# Designing a nanobody against a P-II family nitrogen regulator

The target is a P-II family nitrogen regulator: MKKLEAILRTEKMPVVKEKLRQMGIGGMTISNVSGWSKQRELHLQWRGQPVAYDLLPRIKFEIAVPDSMTDSVIQAIIEAARTGEHGDGIIFISNIEQSVNIATLDKGDKSFT

The starting nanobody, numbered sequentially rather than by an antibody scheme: EVQLLESGGGLVQPGGSLRLSCAASGFIVKDNAQSWVRQAPGKGPEWVSAIYGGGNFIDYADSVKGRFTISRDNSKNTLYLQMNSLRAEDTAVYYCAKLEYDDYDFKFYRGQGTLVTVSS

Co-folded model of the target and the binder:
């Protein structure tokens, strides 16, 4: 079992959401977040003073996937969200030791499929 | 090792058709996600089409829906892209692509590409 946390450009939310839904992902949590990265190209200056490091609006997807689907889902997210420019985002990939569906008490892959 | 070899590109007139092939080795096409990506001169890469989840889900970019068809021949371990009603804006180098992930490493594979030129 893998947890995928994808932090993406806000405008990519509809296309990524629809692709994941069509792939049969059992559920996803989507949140509006603010992100910062170490910027190399953009220091805004106003009145001759540097403005360092703005937070940018981003969209975060949290999904659980079976190991058998991990490659396909990572590839689908990248292909839907990638522009090739800085700021496309990041996917955090982690192992899930155990998951439990609160309603059914199902464990493991069954808890979210 | 995973290798991907694109072929079938060429010069075609607008409204024409081509079929691209992607011969795969080092993995079983039947069970893997694969995609077509294209890159026009001076532009960034553009996703075109994919088969995900062992062929259970097929998707297309809006710009090619109804004109392009992705398919596989599992006996030849080969992915195809049938391109119909070609337009000048379809001119690009076409790549097939596959992502492979294990516990803490991933590799993004693509071949050398095949050039499609749509010109009158």
């Amino acid at each position: 079992m893998k947890k995928l946390e994808a932090i993406l450009r806000t405008e990519k939310m509809p296309v990524v959401k629809e692709k994941l839904r069509q792939m049969g992902i059992g559920g996803m949590t989507i949140s509006n977040v603010s992100g910062w990265s170490k910027q190399r190209e953009l220091h805004l200056q106003w009145r001759g003073q540097p403005v360092a490091y703005d937070l940018l609006p981003r969209i975060k997807f949290e999904i659980a996937v079976p190991d058998s689907m991990t490659d396909s889902v990572i590839q689908a997210i990248i292909e839907a969200a990638r522009t090739g420019e800085h700021g496309d985002g990041i996917i955090f990939i982690s192992n899930i030791e155990q998951s439990v569906n609160i309603a059914t008490l199902d464990k493991g892959d069954k808890s979210f499929t | 090792e995973v290798q991907l070899l694109e072929s079938g590109g060429g010069l075609v007139q607008p409204g024409g058709s081509l079929r691209l092939s992607c011969a795969a080795s080092g993995f079983i096409v039947k069970d893997n996600a694969q995609s077509w990506v294209r890159q026009a001169p001076g532009k960034g890469p553009e996703w075109v089409s994919a088969i995900y989840g062992g062929g259970n889900f097929i998707d297309y970019a809006d710009s090619v829906k109804g004109r392009f068809t992705i398919s596989r021949d599992n006996s030849k371990n080969t992915l195809y892209l049938q391109m119909n009603s070609l337009r000048a804006e379809d001119t690009a180098v076409y790549y097939c692509a596959k992502l492979e992930y294990d516990d803490y490493d991933f590799k993004f594979y693509r071949g050398q590409g095949t050039l499609v030129t749509v010109s009158s």

Every structure and outcome here is a computed prediction, not a laboratory measurement.

## Trial 1: Y52D

With Y52D in CDR2, predicted affinity falls. In the parent sequence, Y52 hydrogen-bonds to target K19 and E79 and rests against K19, M23, Q75 and A76, all in helices. The variant cannot be placed reliably. Aspartate probably fails to cover this surface, and it would bring negative charge toward E79. The swap is dropped.

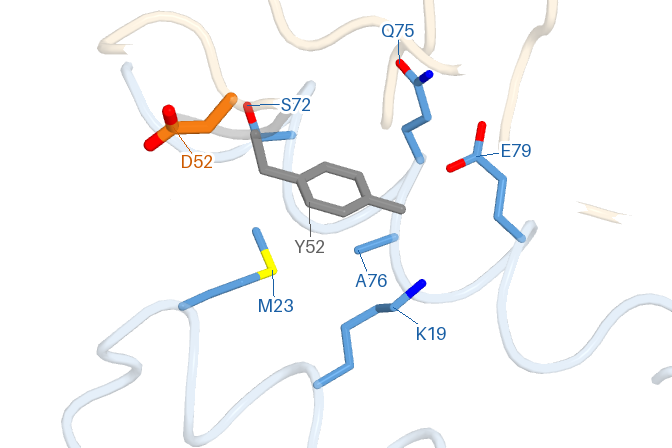
Y52D laid onto the parent pose, with the old side chain gray, the new one orange, and target residues including K19, M23 and E79 blue. Throughout, dashed lines are the polar contacts of just the one model drawn; the discussion ignores those that don't recur across predictions.

## Trial 2: S35M/D59L/L99I/Y101W

Spread over all three CDRs, S35M/D59L/L99I/Y101W comes out behind in the prediction and is discarded. Binder S35 originally hydrogen-bonds to target Q75 and E79, binder D59 forms a salt bridge with target K19, and binder L99 and Y101 both touch target I74. Methionine and leucine are poor substitutes for the polar pair, but the new binding mode is uncertain and no single swap can be blamed.

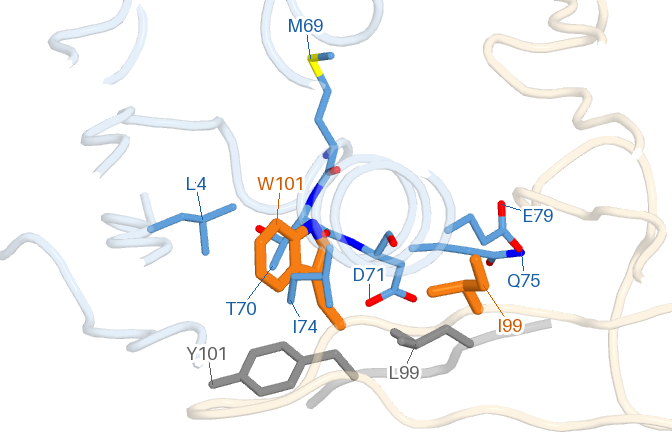
Y101W and L99I overlaid on the parent pose near target D71, I74 and Q75.

## Trial 3: A33H/F57Q/E100H/Y101K

Predicted affinity decreases with A33H/F57Q/E100H/Y101K, so the parent sequence stays. The binder gives up the ring of F57, which lies on target Q22 and M23, and that of Y101, on target I74 and I93. Histidine also adds bulk where binder A33 meets target S72, while binder E100 has little contact to lose. Lost packing or crowding could matter, though no dependable pose emerges to tell them apart.

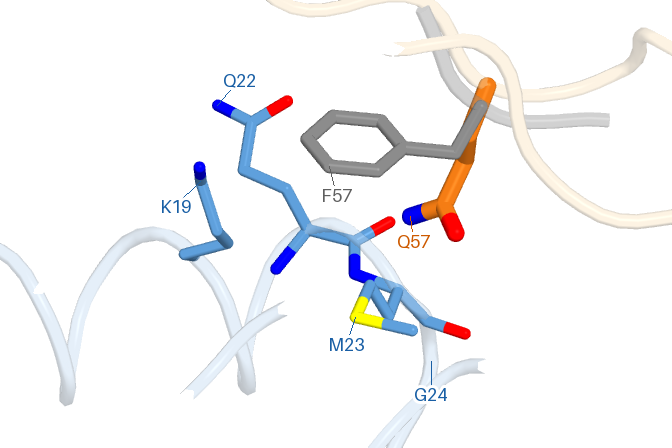
F57Q superimposed on the parent pose beside target K19, Q22 and M23.

## Trial 4: Y101I

The CDR3 swap Y101I comes out behind in the prediction and is set aside. Binder Y101 makes a backbone hydrogen bond to target D71 and spans target I74, in a helix, and I93, in a strand. With isoleucine, the placement is unclear. Hydrophobic character alone seems insufficient, and the ring's reach or flat shape may be needed.

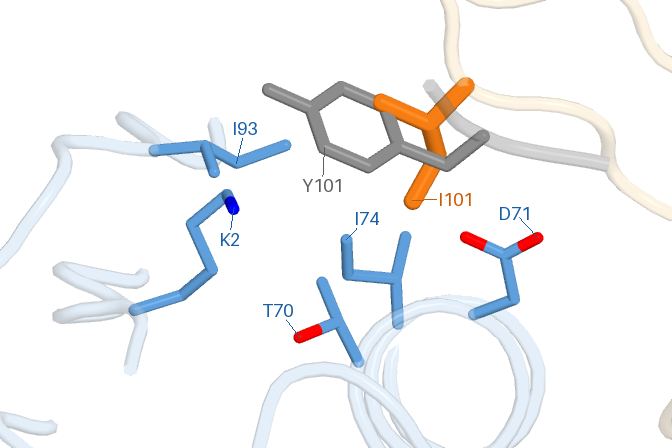
Y101I with target D71, I74 and I93.

## Trial 5: A33G

When CDR1 receives A33G, predicted affinity falls. Binder A33 sits against target S72, whereas the glycine variant has no well-defined pose. Removing the methyl group may both cost a snug contact and loosen the loop. Alanine stays.

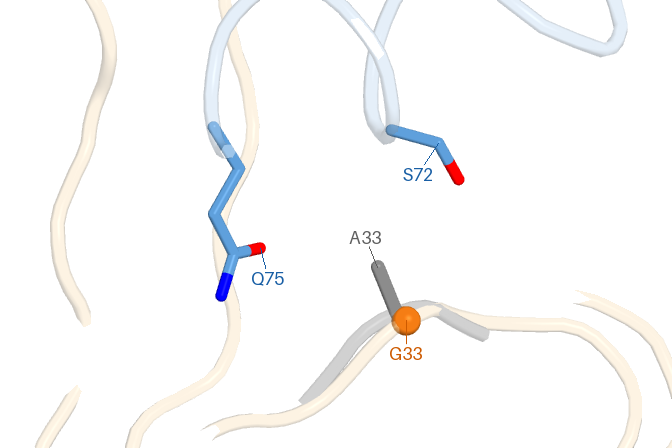
A33G laid onto the parent pose near target S72 and Q75.

## Trial 6: G55N

With G55N in CDR2, predicted affinity rises sharply. Glycine has no consistent partner, but asparagine hydrogen-bonds to the backbone of target Q22 and M23 and leans on M23. These residues end a helix just before the loop residue G24. Helix ends often leave backbone carbonyls unpaired, which plausibly suits an amide side chain. G55N joins the parent sequence.

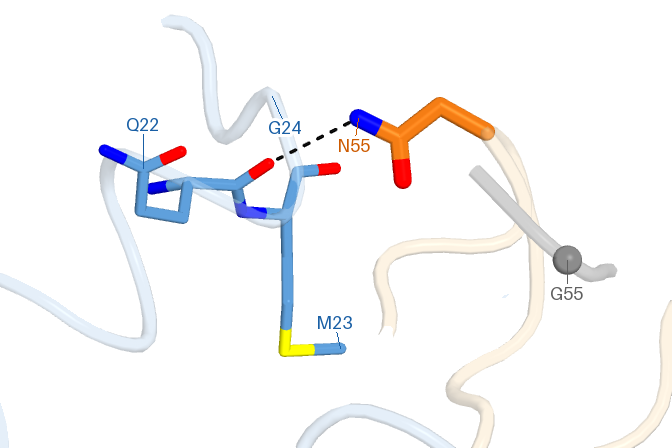
G55N near target Q22, M23 and G24, with the old binder laid onto the new pose.

## Trial 7: Y101R

Y101R comes out far behind in the prediction and is rejected. Binder Y101 now contacts target T70, I74 and I93, with its backbone bonded to D71. The arginine variant finds no convincing position. Although arginine could in principle pair with D71, a flexible, charged chain probably fits the neighboring isoleucines poorly.

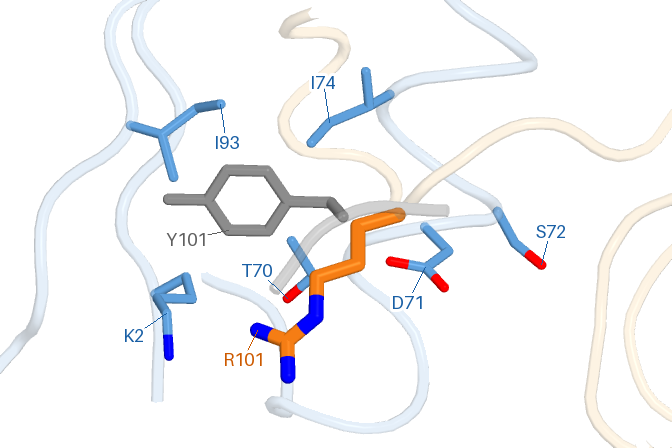
Y101R overlaid on the parent pose with target T70, D71, I74 and I93.

## Trial 8: E100S

Predicted affinity increases with E100S in CDR3. Both glutamate and serine only graze target D71, so the contacts do not explain the gain. One possibility is that removing a negative charge near that aspartate eases repulsion. E100S is carried forward alongside G55N.

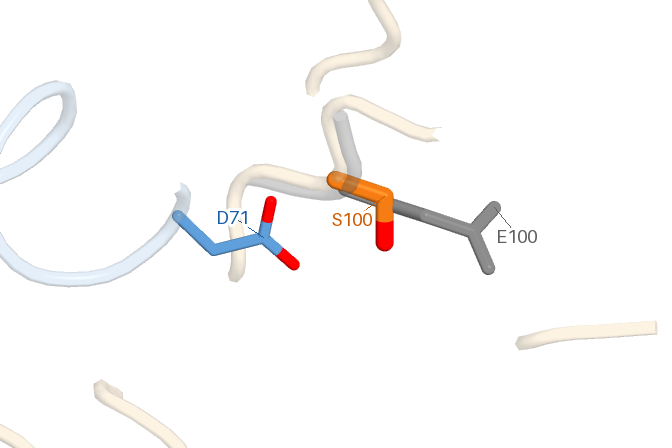
E100S beside target D71.

## Trial 9: F57Y

The CDR2 swap F57Y leaves predicted affinity about level. Phenylalanine lies against target K19, Q22 and M23, and tyrosine retains Q22 and M23 without adding a hydrogen bond. The shared ring seems to do the work. The parent sequence keeps F57.

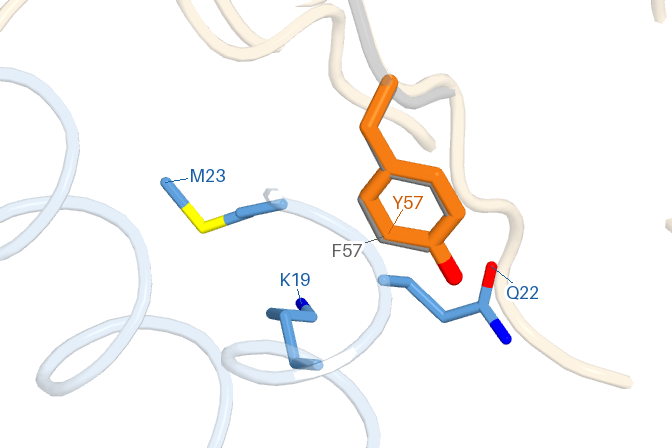
F57Y with target K19, Q22 and M23.

## Trial 10: A33G/G53L/F57Y/L99I

Under A33G/G53L/F57Y/L99I, predicted affinity falls steeply. Binder G33 only skims target S72 and Q75, while binder L53 keeps a backbone bond to S72 and now presses against it. Binder Y57 preserves the ring's contacts. Binder I99 still touches target Q75 but loses its backbone bond there and its packing with D71 and I74. Binder N55 also loses its bond to target M23. Several losses may add up, and none of the swaps is kept.

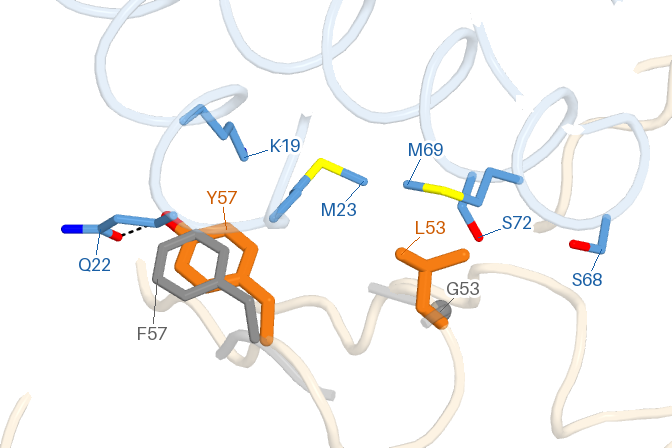
F57Y and G53L near target Q22, M23, M69 and S72.

## Trial 11: D59S

D59S, in CDR2, brings a large decrease in predicted affinity. Binder D59 forms a salt bridge with target K19, which a short, neutral serine cannot reproduce. The variant's pose is unresolved, but the result suggests that this charge pair is an anchor. D59 remains.

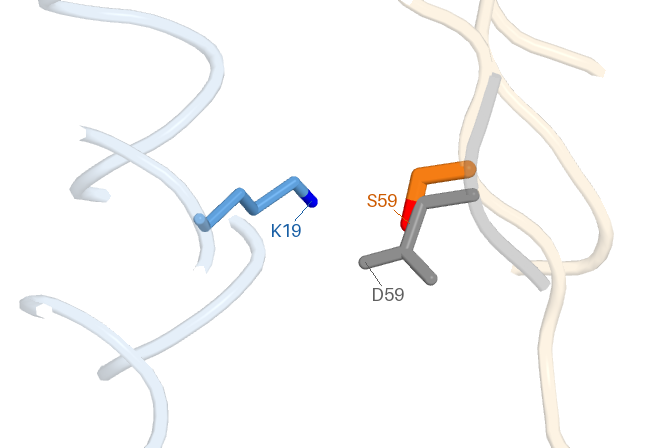
D59S beside target K19.

## Trial 12: G53L

On its own, the CDR2 swap G53L comes out far behind in the prediction and is not adopted. Leucine retains the backbone hydrogen bond to target S72 and adds packing there, yet binder N55 loses both its bond and its packing with target M23. In this sequence, the extra bulk may shift the loop at a neighbor's expense.

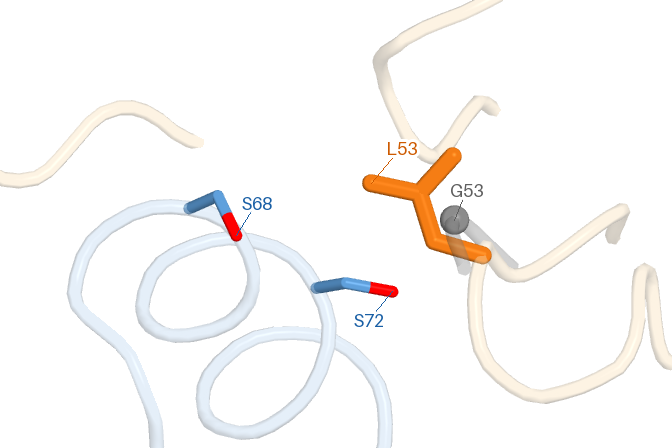
G53L with target S68 and S72.

## Trial 13: L99K

Predicted affinity falls sharply with L99K in CDR3. Binder L99 nestles among target D71, I74 and Q75 along one helix, with a backbone hydrogen bond to Q75. The lysine variant yields no trustworthy arrangement, perhaps because partly burying a charge costs more than pairing with D71 could repay. Leucine is retained.

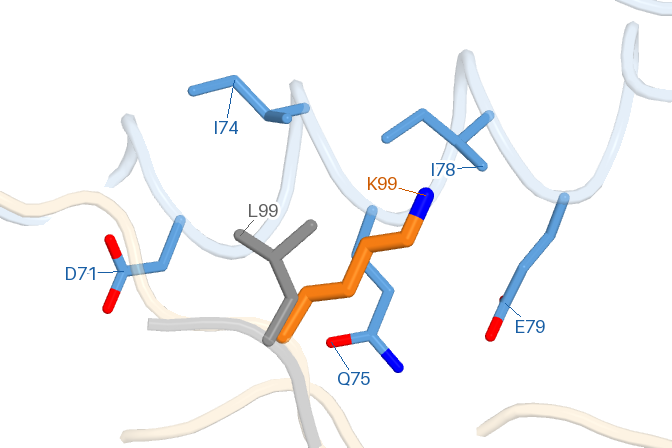
L99K laid onto the parent pose near target D71, I74 and Q75.

## Trial 14: Q34D/G54P/D59N/Y101W

The set Q34D/G54P/D59N/Y101W greatly decreases predicted affinity and is discarded. In the parent sequence, Q34 and G54 merely brush target Q75 and M69, respectively. D59N removes the charge that pairs with target K19, proline restricts CDR2, and tryptophan enlarges the ring beside target I74. Any of these could contribute, and the variant's own contacts cannot be assigned.

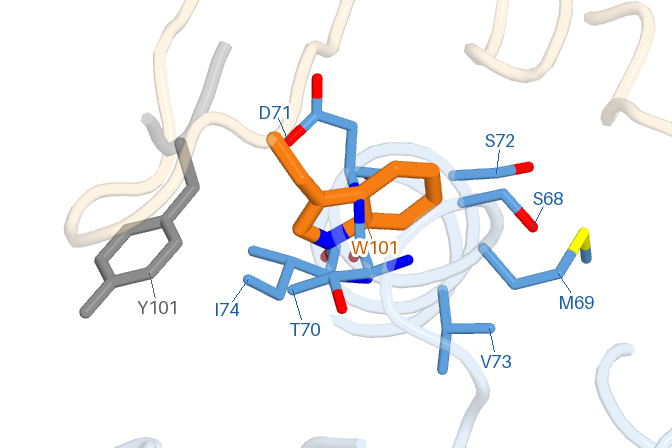
Y101W superimposed on the parent pose with target T70, D71 and I74.

## Trial 15: F108R

With F108R in CDR3, the design comes out far behind in the prediction. Binder F108 has no persistent target contact at this stage and the variant has no settled pose, so contacts offer no explanation. The ring may support the fold of CDR3, and it stays in place.

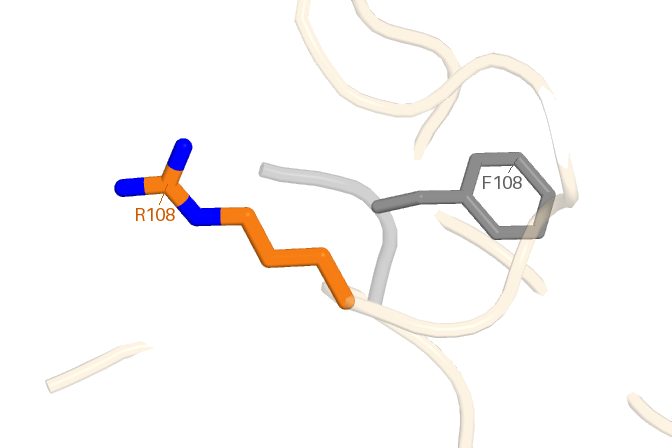
F108R overlaid on the parent pose, with no target residue close enough to draw.

## Trial 16: Y52L

Y52L produces a steep fall in predicted affinity. Binder Y52 hydrogen-bonds to target K19 and E79 while covering K19, M23 and A76. Leucine is nonpolar but lacks both ring and hydroxyl, and its placement is uncertain. Together with Y52D, this suggests that the site favors broad packing and hydrogen bonding from the same residue. Tyrosine is kept.

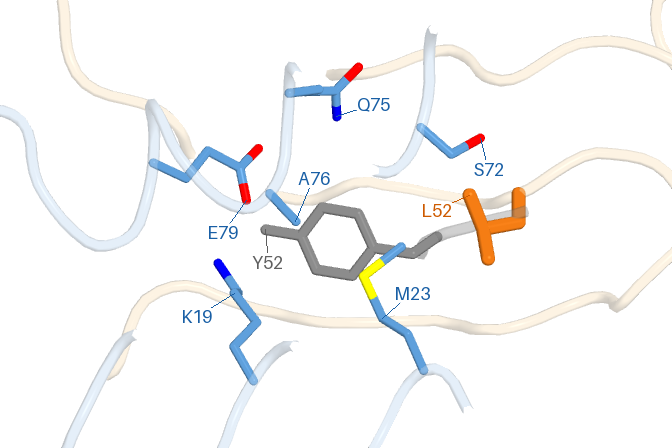
Y52L among target K19, M23, A76 and E79.

## Trial 17: N32S/G53L/F57Y/D102K

Predicted affinity rises with N32S/G53L/F57Y/D102K, and all four swaps enter the parent sequence. Binder L53 now reaches target M69 while keeping its backbone bond to S72, and binder Y57 covers target K19, Q22 and M23. In CDR1, N32S gives up a faint contact with target D71. Position 102 of CDR3 has no regular partner before or after.

Binder N55 again loses its bond to target M23, so that loss alone cannot account for trial 12. The accompanying swaps may let leucine settle differently, or D102K may better complement the site's acidic residues. The credit cannot be divided among them.

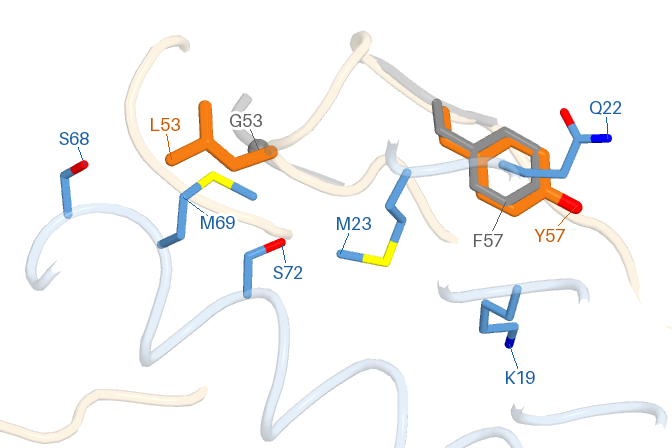
F57Y and G53L with target K19, M23, M69 and S72.

## Trial 18: A33H/Q34L/L99A/F108M

After A33H/Q34L/L99A/F108M, predicted affinity decreases greatly, and the parent sequence stands. Binder H33 touches target Q75 and A76 as well as S72, binder A97 gains a backbone bond to target Q75, and binder M108 meets Q75 where F108 lay on target I78. However, binder A99 no longer reaches target D71 or I74, and binder L34 makes no lasting contact. Binder Y52 loses its bond to target E79 and its packing with Q75, and binder L53 its bond to target S72. The new contacts apparently displace more valuable ones.

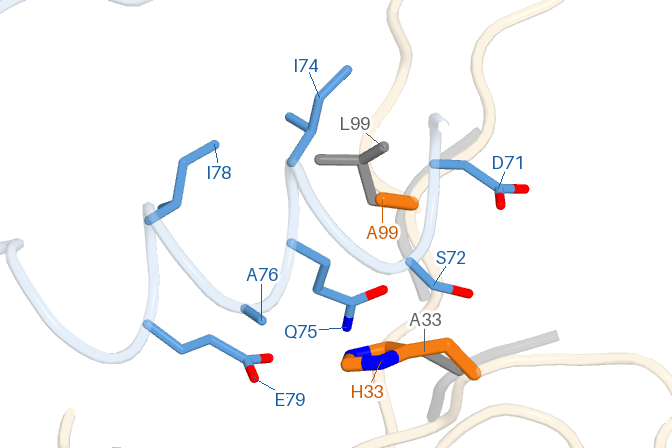
L99A and A33H near target D71, S72, I74 and Q75.

## The final design and what the target favors

The best design comes from trial 17. It carries N32S/G53L/G55N/F57Y/E100S/D102K, has a confidently modelled interface, and comes out far ahead of the start in the prediction.

Its sequence: EVQLLESGGGLVQPGGSLRLSCAASGFIVKDSAQSWVRQAPGKGPEWVSAIYLGNNYIDYADSVKGRFTISRDNSKNTLYLQMNSLRAEDTAVYYCAKLSYKDYDFKFYRGQGTLVTVSS

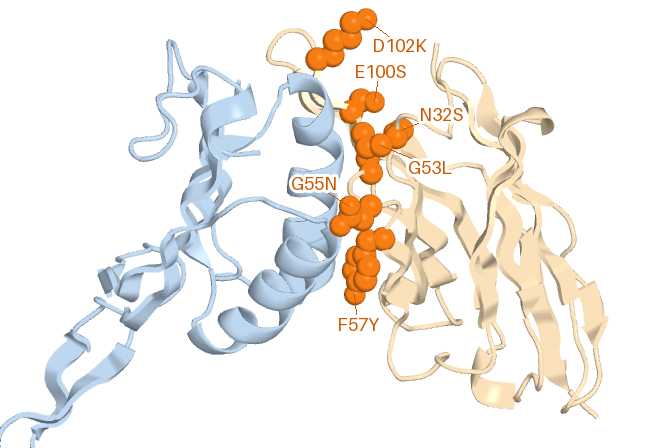
The whole final complex, with the target pale blue, the binder pale orange, and side chains that differ from the start as orange spheres.

Around target K19, Q22 and M23, the predictions favor a CDR2 with tyrosine at 52 for packing and hydrogen bonds, asparagine at 55 for the backbone at the helix end, either phenylalanine or tyrosine at 57, and aspartate at 59 for the salt bridge.

Along the target helix from S68 to E79, they favor a small alanine at binder position 33, leucine at 99 and tyrosine at 101, which also reaches target I93. Neutral serine is preferred to glutamate at binder position 100. In the final model, binder S35 and framework W47 hydrogen-bond to target E79, binder F108 rests on target I78, and binder Y104 hydrogen-bonds to target N95, although of these only F108 is tested alone.

The predictions disfavor removing the charge at binder position 59, replacing the rings at 52 or 101 with nonaromatic side chains, trimming 33 to glycine, and placing positive charge at 99, 101 or 108. Leucine at 53 depends on context: it is strongly disfavored alone, and comes out ahead only together with N32S, F57Y and D102K.